# Mutational analysis of a minibinder against the S1 motif domain of Dis3

The starting design is a helical minibinder of 89 residues, modelled against the S1 motif domain of the exosome complex exonuclease Dis3 from Schizosaccharomyces pombe. Every structure and binding outcome described here is computed rather than measured.

Target sequence: GQALKGGVAEEDAYVIKVFKNGFVVFIARFGLEGIVYTKSLSSVLEPNVEYVEDEYKLNIEIRDQPKPQTVQIQMFQQVRVRVTTVRDEHSGKQKVQITLV

Starting binder sequence: MSEDQKLLEKLRGYLLPEQVDILEELVDDVVRKGKVKSKEELDRLISNMKKFFGKEATPGLSPEKKKEVKELVDKIADILREAFRKANQ

A model of the two together, with the target as the first chain:
């Protein structure tokens, strides 16, 4: 829609599933679901990830220097995401890319 | 039919199927499998669950229907806490 024309939005989202290398978020404003992979949280080194299945939680150590950071993601948690929409020129379909802010 | 199953069945009239499936899996994990081991983490999970379902889960519901969803989810939360207490007495 016109709300995503221009290709980038920042939105509140909710974690609805947690798995070993990422999590699924739901963005209520757009009725969209998408996967955020833990790899996307780091720009330099792959993050160190602990999946705690019985707590529905990921503990993610982002090892980008100079300040490593720890992020915890838990099922049903509210997160802030950046939603980028692009159009696949071949198919004409919209693709949605979702990253944490 | 158990009380948790009755509540989940009522929720199927309000929520997306995948949302109810996620809740059903969580309820089964706690009530029947004893999967959650930490009261602190259960409390955090329940708090987030209530916020999500009480506020954001289905933007198309009327305020009256959102209130009914909140009440059903609160009852599920009570069942989860009681099941945890019994498993850890």
């Amino acid at each position: 829609g016109q709300a995503l024309k221009g290709g980038v939005a920042e939105e509140d989202a909710y974690v609805i599933k947690v798995f070993k290398n990422g999590f699924v978020v739901f963005i209520a404003r757009f009725g969209l679901e998408g996967i955020v992979y833990t790899k996307s949280l780091s720009s330099v080194l792959e993050p160190n990830v602990e999946y705690v299945e019985d707590e529905y939680k990921l503990n993610i150590e982002i090892r980008d220097q100079p300040k490593p950071q720890t992020v915890q993601i838990q099922m049903f948690q509210q997160v802030r995401v950046r939603v980028t929409t692009v159009r696949d020129e071949h198919s004409g379909k919209q693709k949605v890319q979702i990253t944490l802010v | 039919m158990s009380e948790d199953q009755k509540l989940l069945e009522k929720l199927r009239g309000y929520l997306l199927p995948e949302q109810v499936d996620i809740l059903e899996e969580l309820v089964d994990d706690v009530v029947r499998k004893g999967k959650v081991k930490s009261k602190e983490e259960l409390d955090r999970l329940i708090s987030n669950m209530k916020k999500f379902f009480g506020k954001e889960a289905t933007p198309g519901l009327s305020p009256e229907k959102k209130k009914e969803v909140k009440e059903l989810v609160d009852k599920i939360a009570d069942i989860l806490r009681e099941a945890f207490r019994k498993a850890n007495q």

The binder presents its second and third helices to the target. Its Ile22, Leu26, Leu45, Asn48, Met49, Phe52 and Phe53 gather around target Phe76, and its Asp29 donates or accepts a hydrogen bond at target Tyr56. On one side of this patch, binder Phe52 and Glu56 rest against target Tyr14. On the other, binder Lys35, Glu41 and Arg44 face a polar surface that includes target Glu53, Glu55, Lys57 and Gln74.

Each variant is built on, and compared with, the best design so far, termed the baseline. The starting design is the first baseline.

## Lys35Arg + Asn48Val

The Lys35Arg + Asn48Val variant is predicted to be a worse binder than the baseline and is set aside. In the baseline, the binder's loop residue Lys35 forms a salt bridge with target Glu53, while Asn48 in helix 3 lies against target Phe76. The variant cannot be placed reliably on the target, and the loss cannot be assigned to either mutation alone.

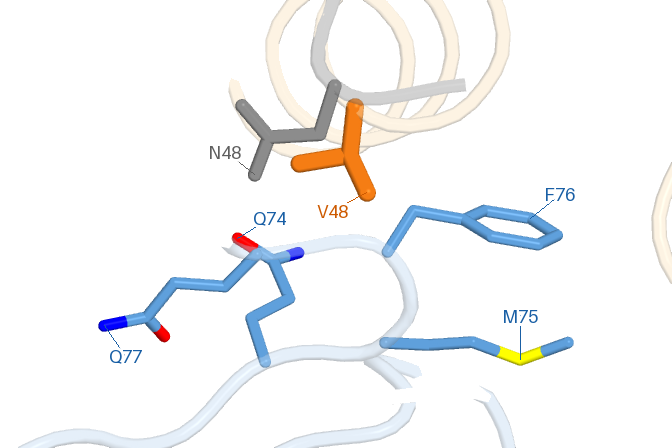
Asn48Val, laid onto the earlier design's pose, with the old side chain in gray, the new one in orange and target Gln74, Met75, Phe76 and Gln77 in blue. Throughout, dashed lines are the polar contacts of just the one model drawn; the text goes by what most predictions agree on, which may be fewer bonds.

## Glu56Val

When Glu56Val is introduced, predicted binding holds steady, and the baseline is unchanged. Valine at this helix 3 position leans on target Tyr14 as glutamate does, which suggests that the contact needs no charge. Binder Val36 also settles against target Tyr56, without evident benefit.

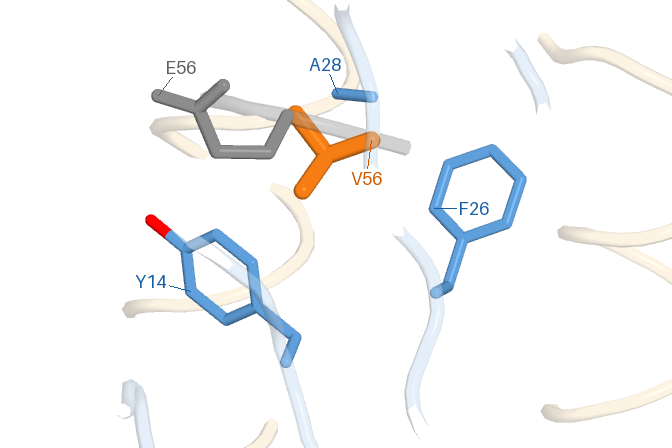
Glu56Val beside target Tyr14, Phe26 and Ala28.

## Glu41Arg + Glu56Asp

After Glu41Arg + Glu56Asp, the binder is expected to hold the target about as tightly as the baseline does, and neither mutation is kept. Binder Glu41, in helix 3, forms a salt bridge with target Lys57 and a hydrogen bond with Gln74, but lies against the like-charged Glu55. Arginine exchanges those bonds for salt bridges with target Asp54 and Glu55, while binder Asp56 hydrogen-bonds to target Tyr14. The gains and losses may roughly cancel.

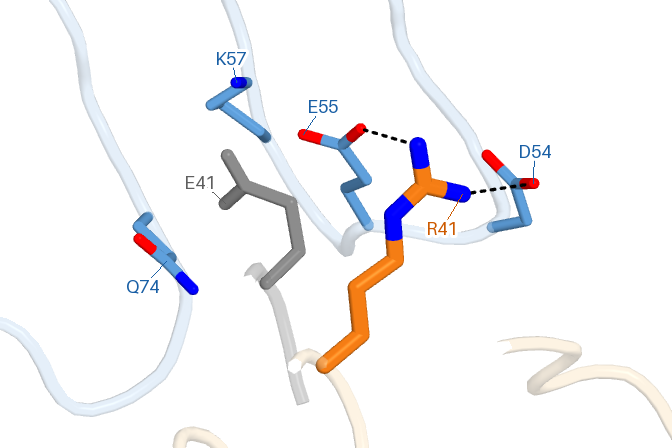
Glu41Arg beside target Asp54, Glu55, Lys57 and Gln74.

## Phe52Trp

The Phe52Trp mutant looks like a step backward in the predictions and is dropped. Binder Phe52 projects from helix 3 into a hydrophobic cluster of target Tyr14, Ile16, Phe26 and Phe76. Tryptophan yields no dependable binding geometry, perhaps because its larger ring system fits poorly among these side chains.

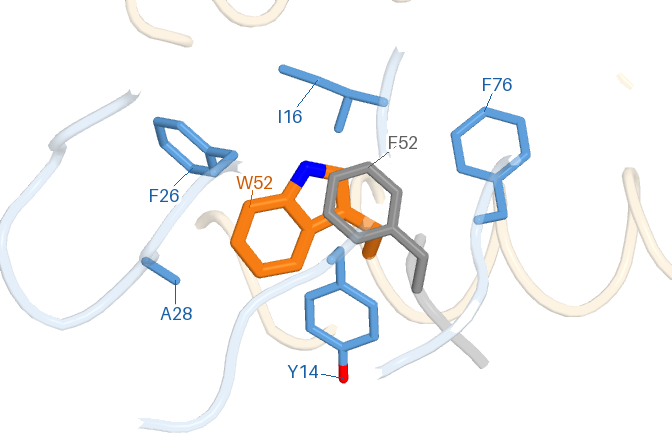
Phe52Trp with target Tyr14, Ile16, Phe26, Ala28 and Phe76.

## Leu45Gln

Consider next Leu45Gln, which hurts predicted binding and is not retained. Binder Leu45, in helix 3, touches the aromatic residues Tyr56 and Phe76 of the target. The variant's placement is uncertain, but a polar amide would plausibly pay a penalty for shedding water in such surroundings.

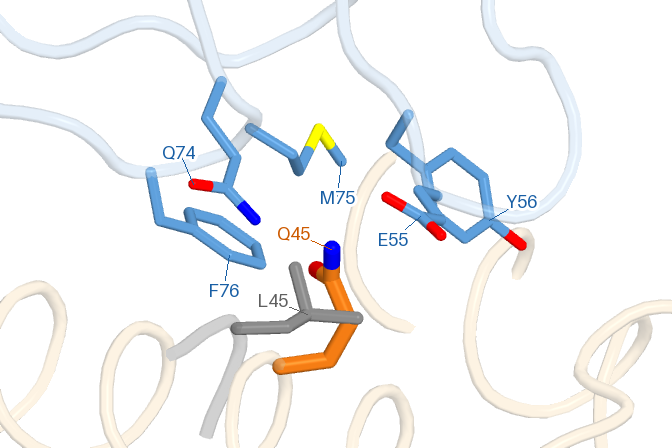
Leu45Gln with target Tyr56, Gln74, Met75 and Phe76.

## Phe52Lys

The Phe52Lys variant is computed to be a poorer binder than the baseline, which stands. It removes the ring that contacts target Tyr14, Ile16, Phe26 and Phe76, and no trustworthy complex emerges. Burying a charge is generally costly, and together with the tryptophan result this suggests that the site selects for both hydrophobicity and shape.

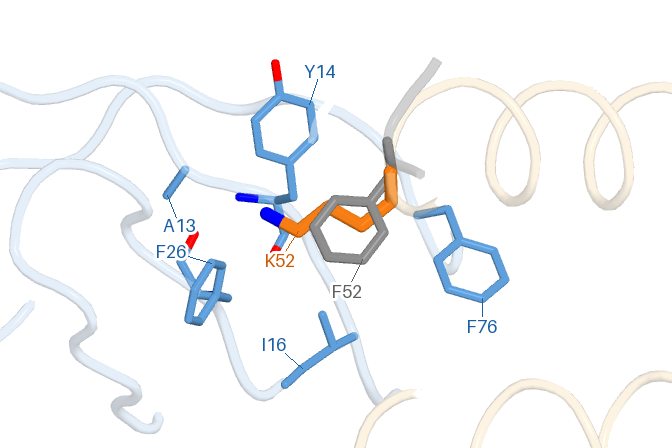
Phe52Lys, laid onto the earlier design's pose, with target Tyr14, Ile16, Phe26 and Phe76.

## Lys35Tyr

When Lys35Tyr is introduced, modelled binding declines, so lysine stays. Tyrosine cannot reproduce the binder loop's salt bridge to target Glu53, and the model no longer settles on a clear arrangement. Lost charge is a possible cause, although the earlier arginine variant preserves the charge and also fares worse, in the company of a second mutation.

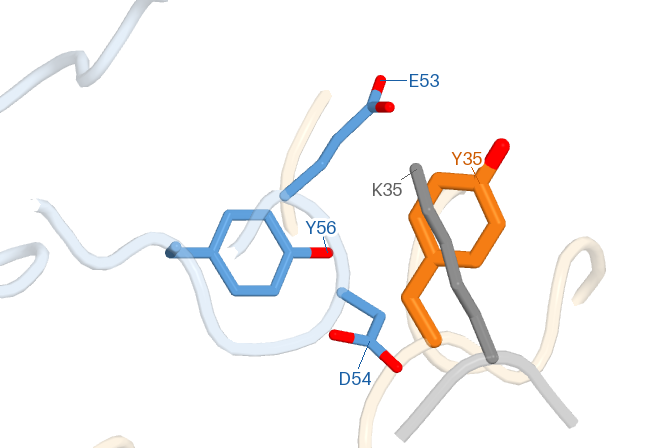
Lys35Tyr near target Glu53, Asp54 and Tyr56.

## Lys35Arg + Leu45Phe

After Lys35Arg + Leu45Phe, the binder is predicted to hold the target more loosely, and the pair is discarded. The mutations alter both the partner of target Glu53 and the leucine that meets target Tyr56 and Phe76. Phenylalanine may crowd those rings, but with two changes and an unreliable structure the cause remains open.

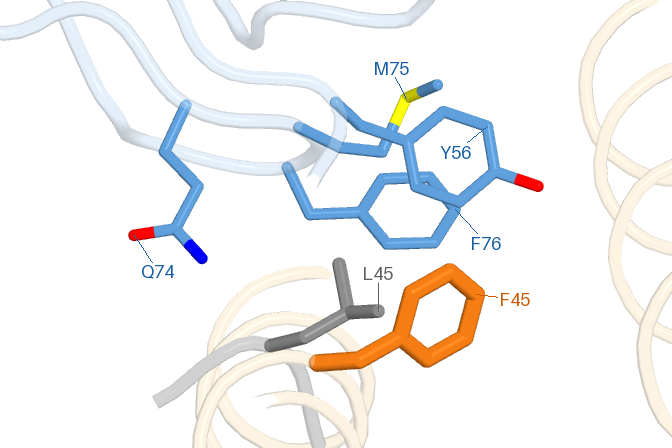
Leu45Phe with target Tyr56, Gln74, Met75 and Phe76.

## Leu45Thr

The Leu45Thr mutant appears to be a setback for computed binding, and leucine is retained. Threonine is shorter, branched near the backbone and partly polar, so it may fail to cover target Tyr56 and Phe76, though its own contacts cannot be established. The variants at this position are consistent with a preference for a medium-sized aliphatic side chain.

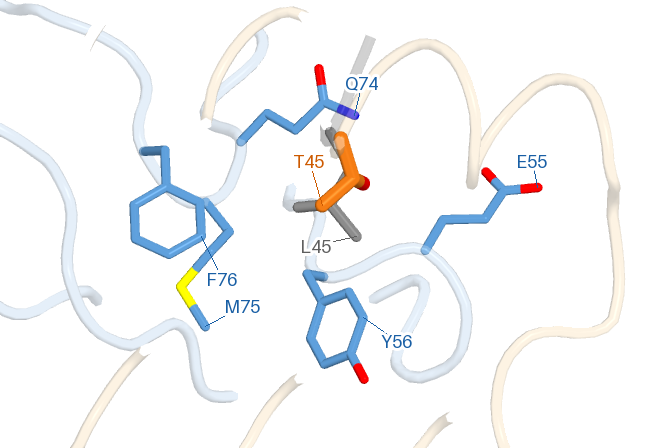
Leu45Thr with target Tyr56, Gln74, Met75 and Phe76.

## Val36Ile

Turning to Val36Ile, predicted binding does not change, and the mutation is not adopted. In the binder's loop, Val36 only grazes target Asp54 and Tyr56, whereas the larger isoleucine rests against Tyr56. The added nonpolar contact is apparently too modest to matter.

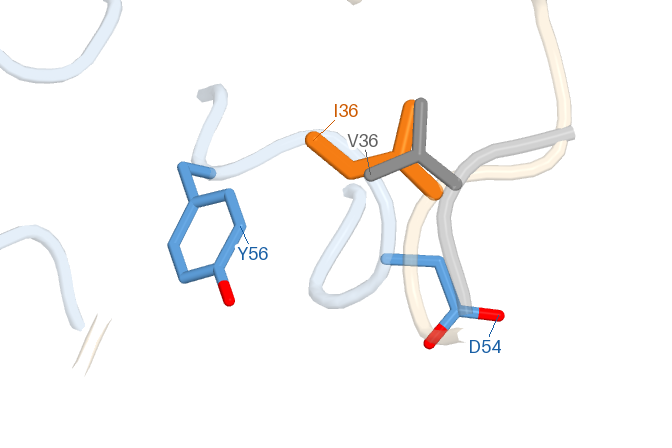
Val36Ile near target Asp54 and Tyr56.

## Glu41Tyr

The Glu41Tyr variant is predicted to be as good a binder as the baseline and does not replace it. Tyrosine stays against target Glu55 and hydrogen-bonds to Lys57, giving up the salt bridge to Lys57 and the bond to Gln74. Relief of charge repulsion may offset those losses.

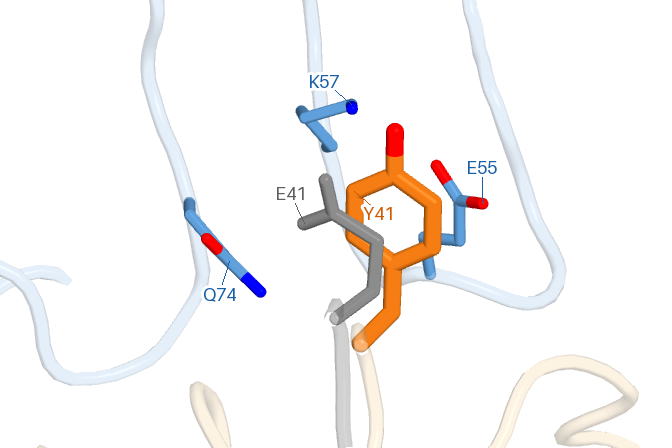
Glu41Tyr beside target Glu55, Lys57 and Gln74.

## Pro59Tyr

When Pro59Tyr is introduced, predicted binding improves, and this variant becomes the baseline. The binder's loop residue Pro59 merely brushes target Ala28, and tyrosine makes no consistent contact, so the local interactions do not explain the gain. Elsewhere, binder Val36 gains a backbone-to-backbone hydrogen bond with target Asp54 and contact with Tyr56, while binder Glu41 now lies against target Lys57. Removing proline's backbone constraint may let the binder seat itself differently.

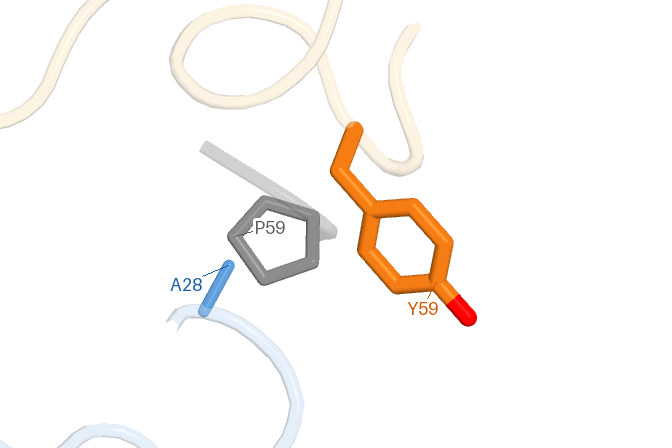
Pro59Tyr shown with target Ala28.

## Glu41Asn + Lys51Asn

After Glu41Asn + Lys51Asn, the binder is expected to grip the target more tightly, and both helix 3 mutations are carried forward. Binder Asn41 hydrogen-bonds to target Glu55 and Lys57 and makes a backbone hydrogen bond with Gln74. A neutral amide both donates and accepts, which probably suits neighbours of opposite charge. Binder Lys51 scarcely reaches target Tyr14, whereas Asn51 hydrogen-bonds to target Gln78. The gain belongs to the pair, and it comes despite the loss of the salt bridge between binder Lys35 and target Glu53.

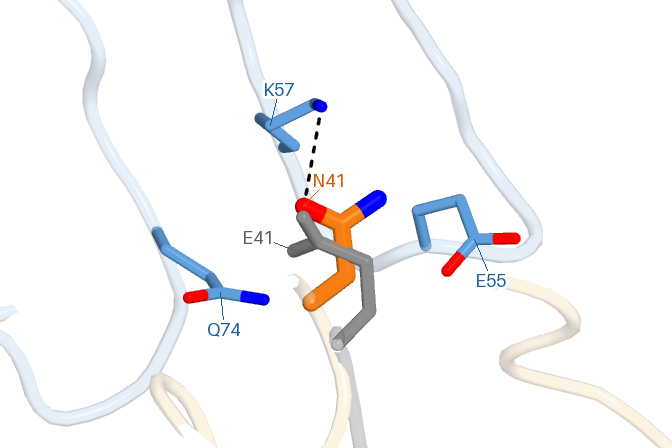
Glu41Asn beside target Glu55, Lys57 and Gln74.

## Asn41Glu

The Asn41Glu reversion looks like a large step backward in the predictions, so Asn41 stays. The amide that links target Glu55, Lys57 and Gln74 is gone, and the complex can no longer be modelled with confidence. This isolates Asn41 as important in the current baseline. Renewed repulsion from target Glu55 may contribute, but earlier designs with Lys51 accommodate Glu41, so the size of the penalty seems to depend on context.

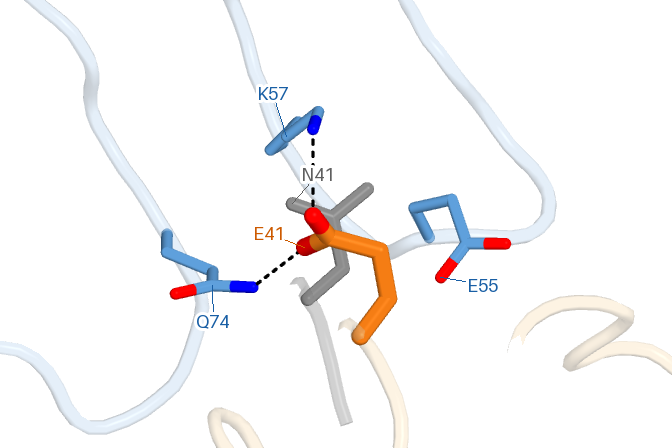
Asn41Glu beside target Glu55, Lys57 and Gln74.

## Arg44Gln

Consider now Arg44Gln, which helps predicted binding and enters the baseline. Before the change, binder Arg44 in helix 3 hydrogen-bonds to target Gln72; glutamine instead lies against target Gln74. Binder Leu45 gains packing and a backbone hydrogen bond with that same residue, and binder Asn48 also hydrogen-bonds to it. The shorter, uncharged side chain may allow the helix to close around target Gln74.

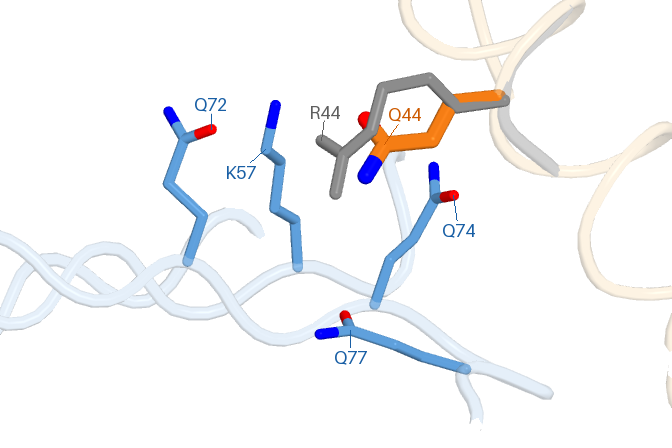
Arg44Gln with target Lys57, Gln72, Gln74 and Gln77.

## Leu26Phe

The Leu26Phe variant is computed to bind about as well as the baseline and is not kept. Either side chain reaches from helix 2 to target Tyr56 and Phe76. With phenylalanine, binder Leu45 gains contact with target Tyr56, and binder Phe52 with target Ile16, but the hydrogen bonds from binder Asn41, Leu45 and Asn48 to target Gln74 disappear. Extra packing seems to come at the expense of polar bonds.

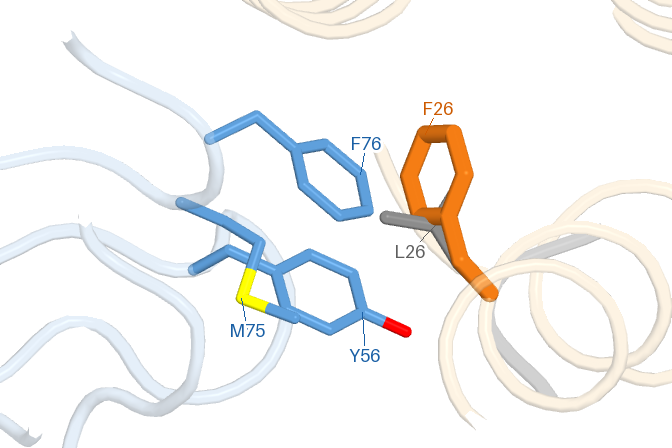
Leu26Phe with target Tyr56, Met75 and Phe76.

## Glu56Gly

When Glu56Gly is introduced, modelled binding improves, and the mutation is retained. Binder Glu56 rests on target Ala28 in this baseline, whereas glycine only skims target Tyr14, Phe26 and Ala28. Binder Tyr59 now lies against target Ala28 and Arg29, and binder Phe52 gains contact with target Ile16. Removing the side chain plausibly makes room for the tyrosine. The earlier valine and aspartate variants, which show no gain, both keep a side chain here and lack Tyr59.

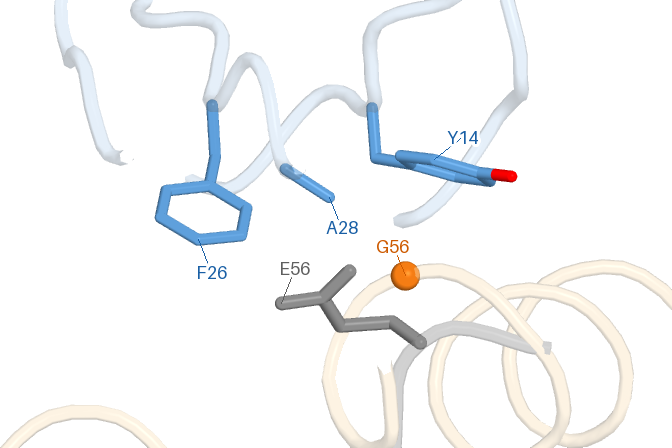
Glu56Gly beside target Tyr14, Phe26 and Ala28.

## Glu41Asn + Arg44Gln + Lys51Asn + Glu56Gly + Pro59Tyr

The best design overall combines these five mutations. It is predicted to bind far better than the starting design, and its interface is modelled with confidence.

Final binder sequence: MSEDQKLLEKLRGYLLPEQVDILEELVDDVVRKGKVKSKENLDQLISNMKNFFGKGATYGLSPEKKKEVKELVDKIADILREAFRKANQ

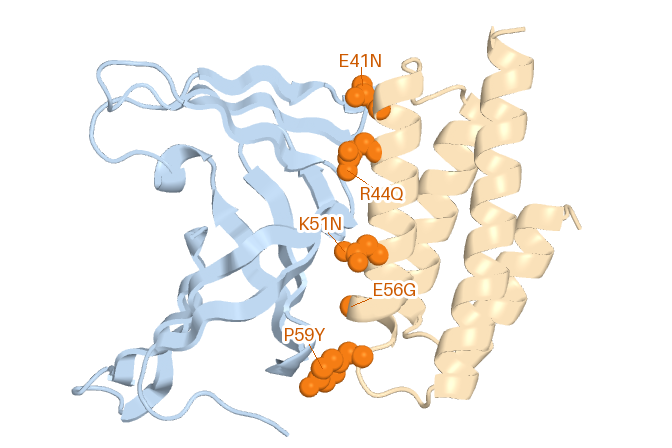
The whole final complex, with the target in pale blue, the binder in pale orange and the side chains that differ from the start as orange spheres.

## What the target asks of a binder

The predictions favor a hydrophobic core around target Phe76, supplied by binder Ile22, Leu23, Leu26, Met49, Phe52 and Phe53. Phenylalanine is preferred at binder position 52, where it also meets target Tyr14, Ile16 and Phe26. Leucine is preferred at position 45, which in the final model lies against target Gln74 and Met75.

Beside this core, the predictions favor neutral amides along helix 3: binder Asn41 at target Glu55 and Lys57, binder Gln44 and Asn48 at target Gln74, and binder Asn51 at target Gln78. Only Asn41 and Gln44 are supported by single mutations. In the preceding loop, binder Lys35 ends up paired with target Asp54, whose backbone also bonds to that of binder Val36. At the other edge, the favored combination is binder Gly56 with Tyr59, whose ring covers target Ala28 and Arg29.

The computed outcomes argue against tryptophan or lysine at binder position 52, polar residues at 45, tyrosine at 35, and glutamate at 41 once Asn51 is present. Larger hydrophobic side chains at 26 and 36 bring no predicted gain, suggesting that this target rewards a close fit and well-placed hydrogen bonds more than added bulk.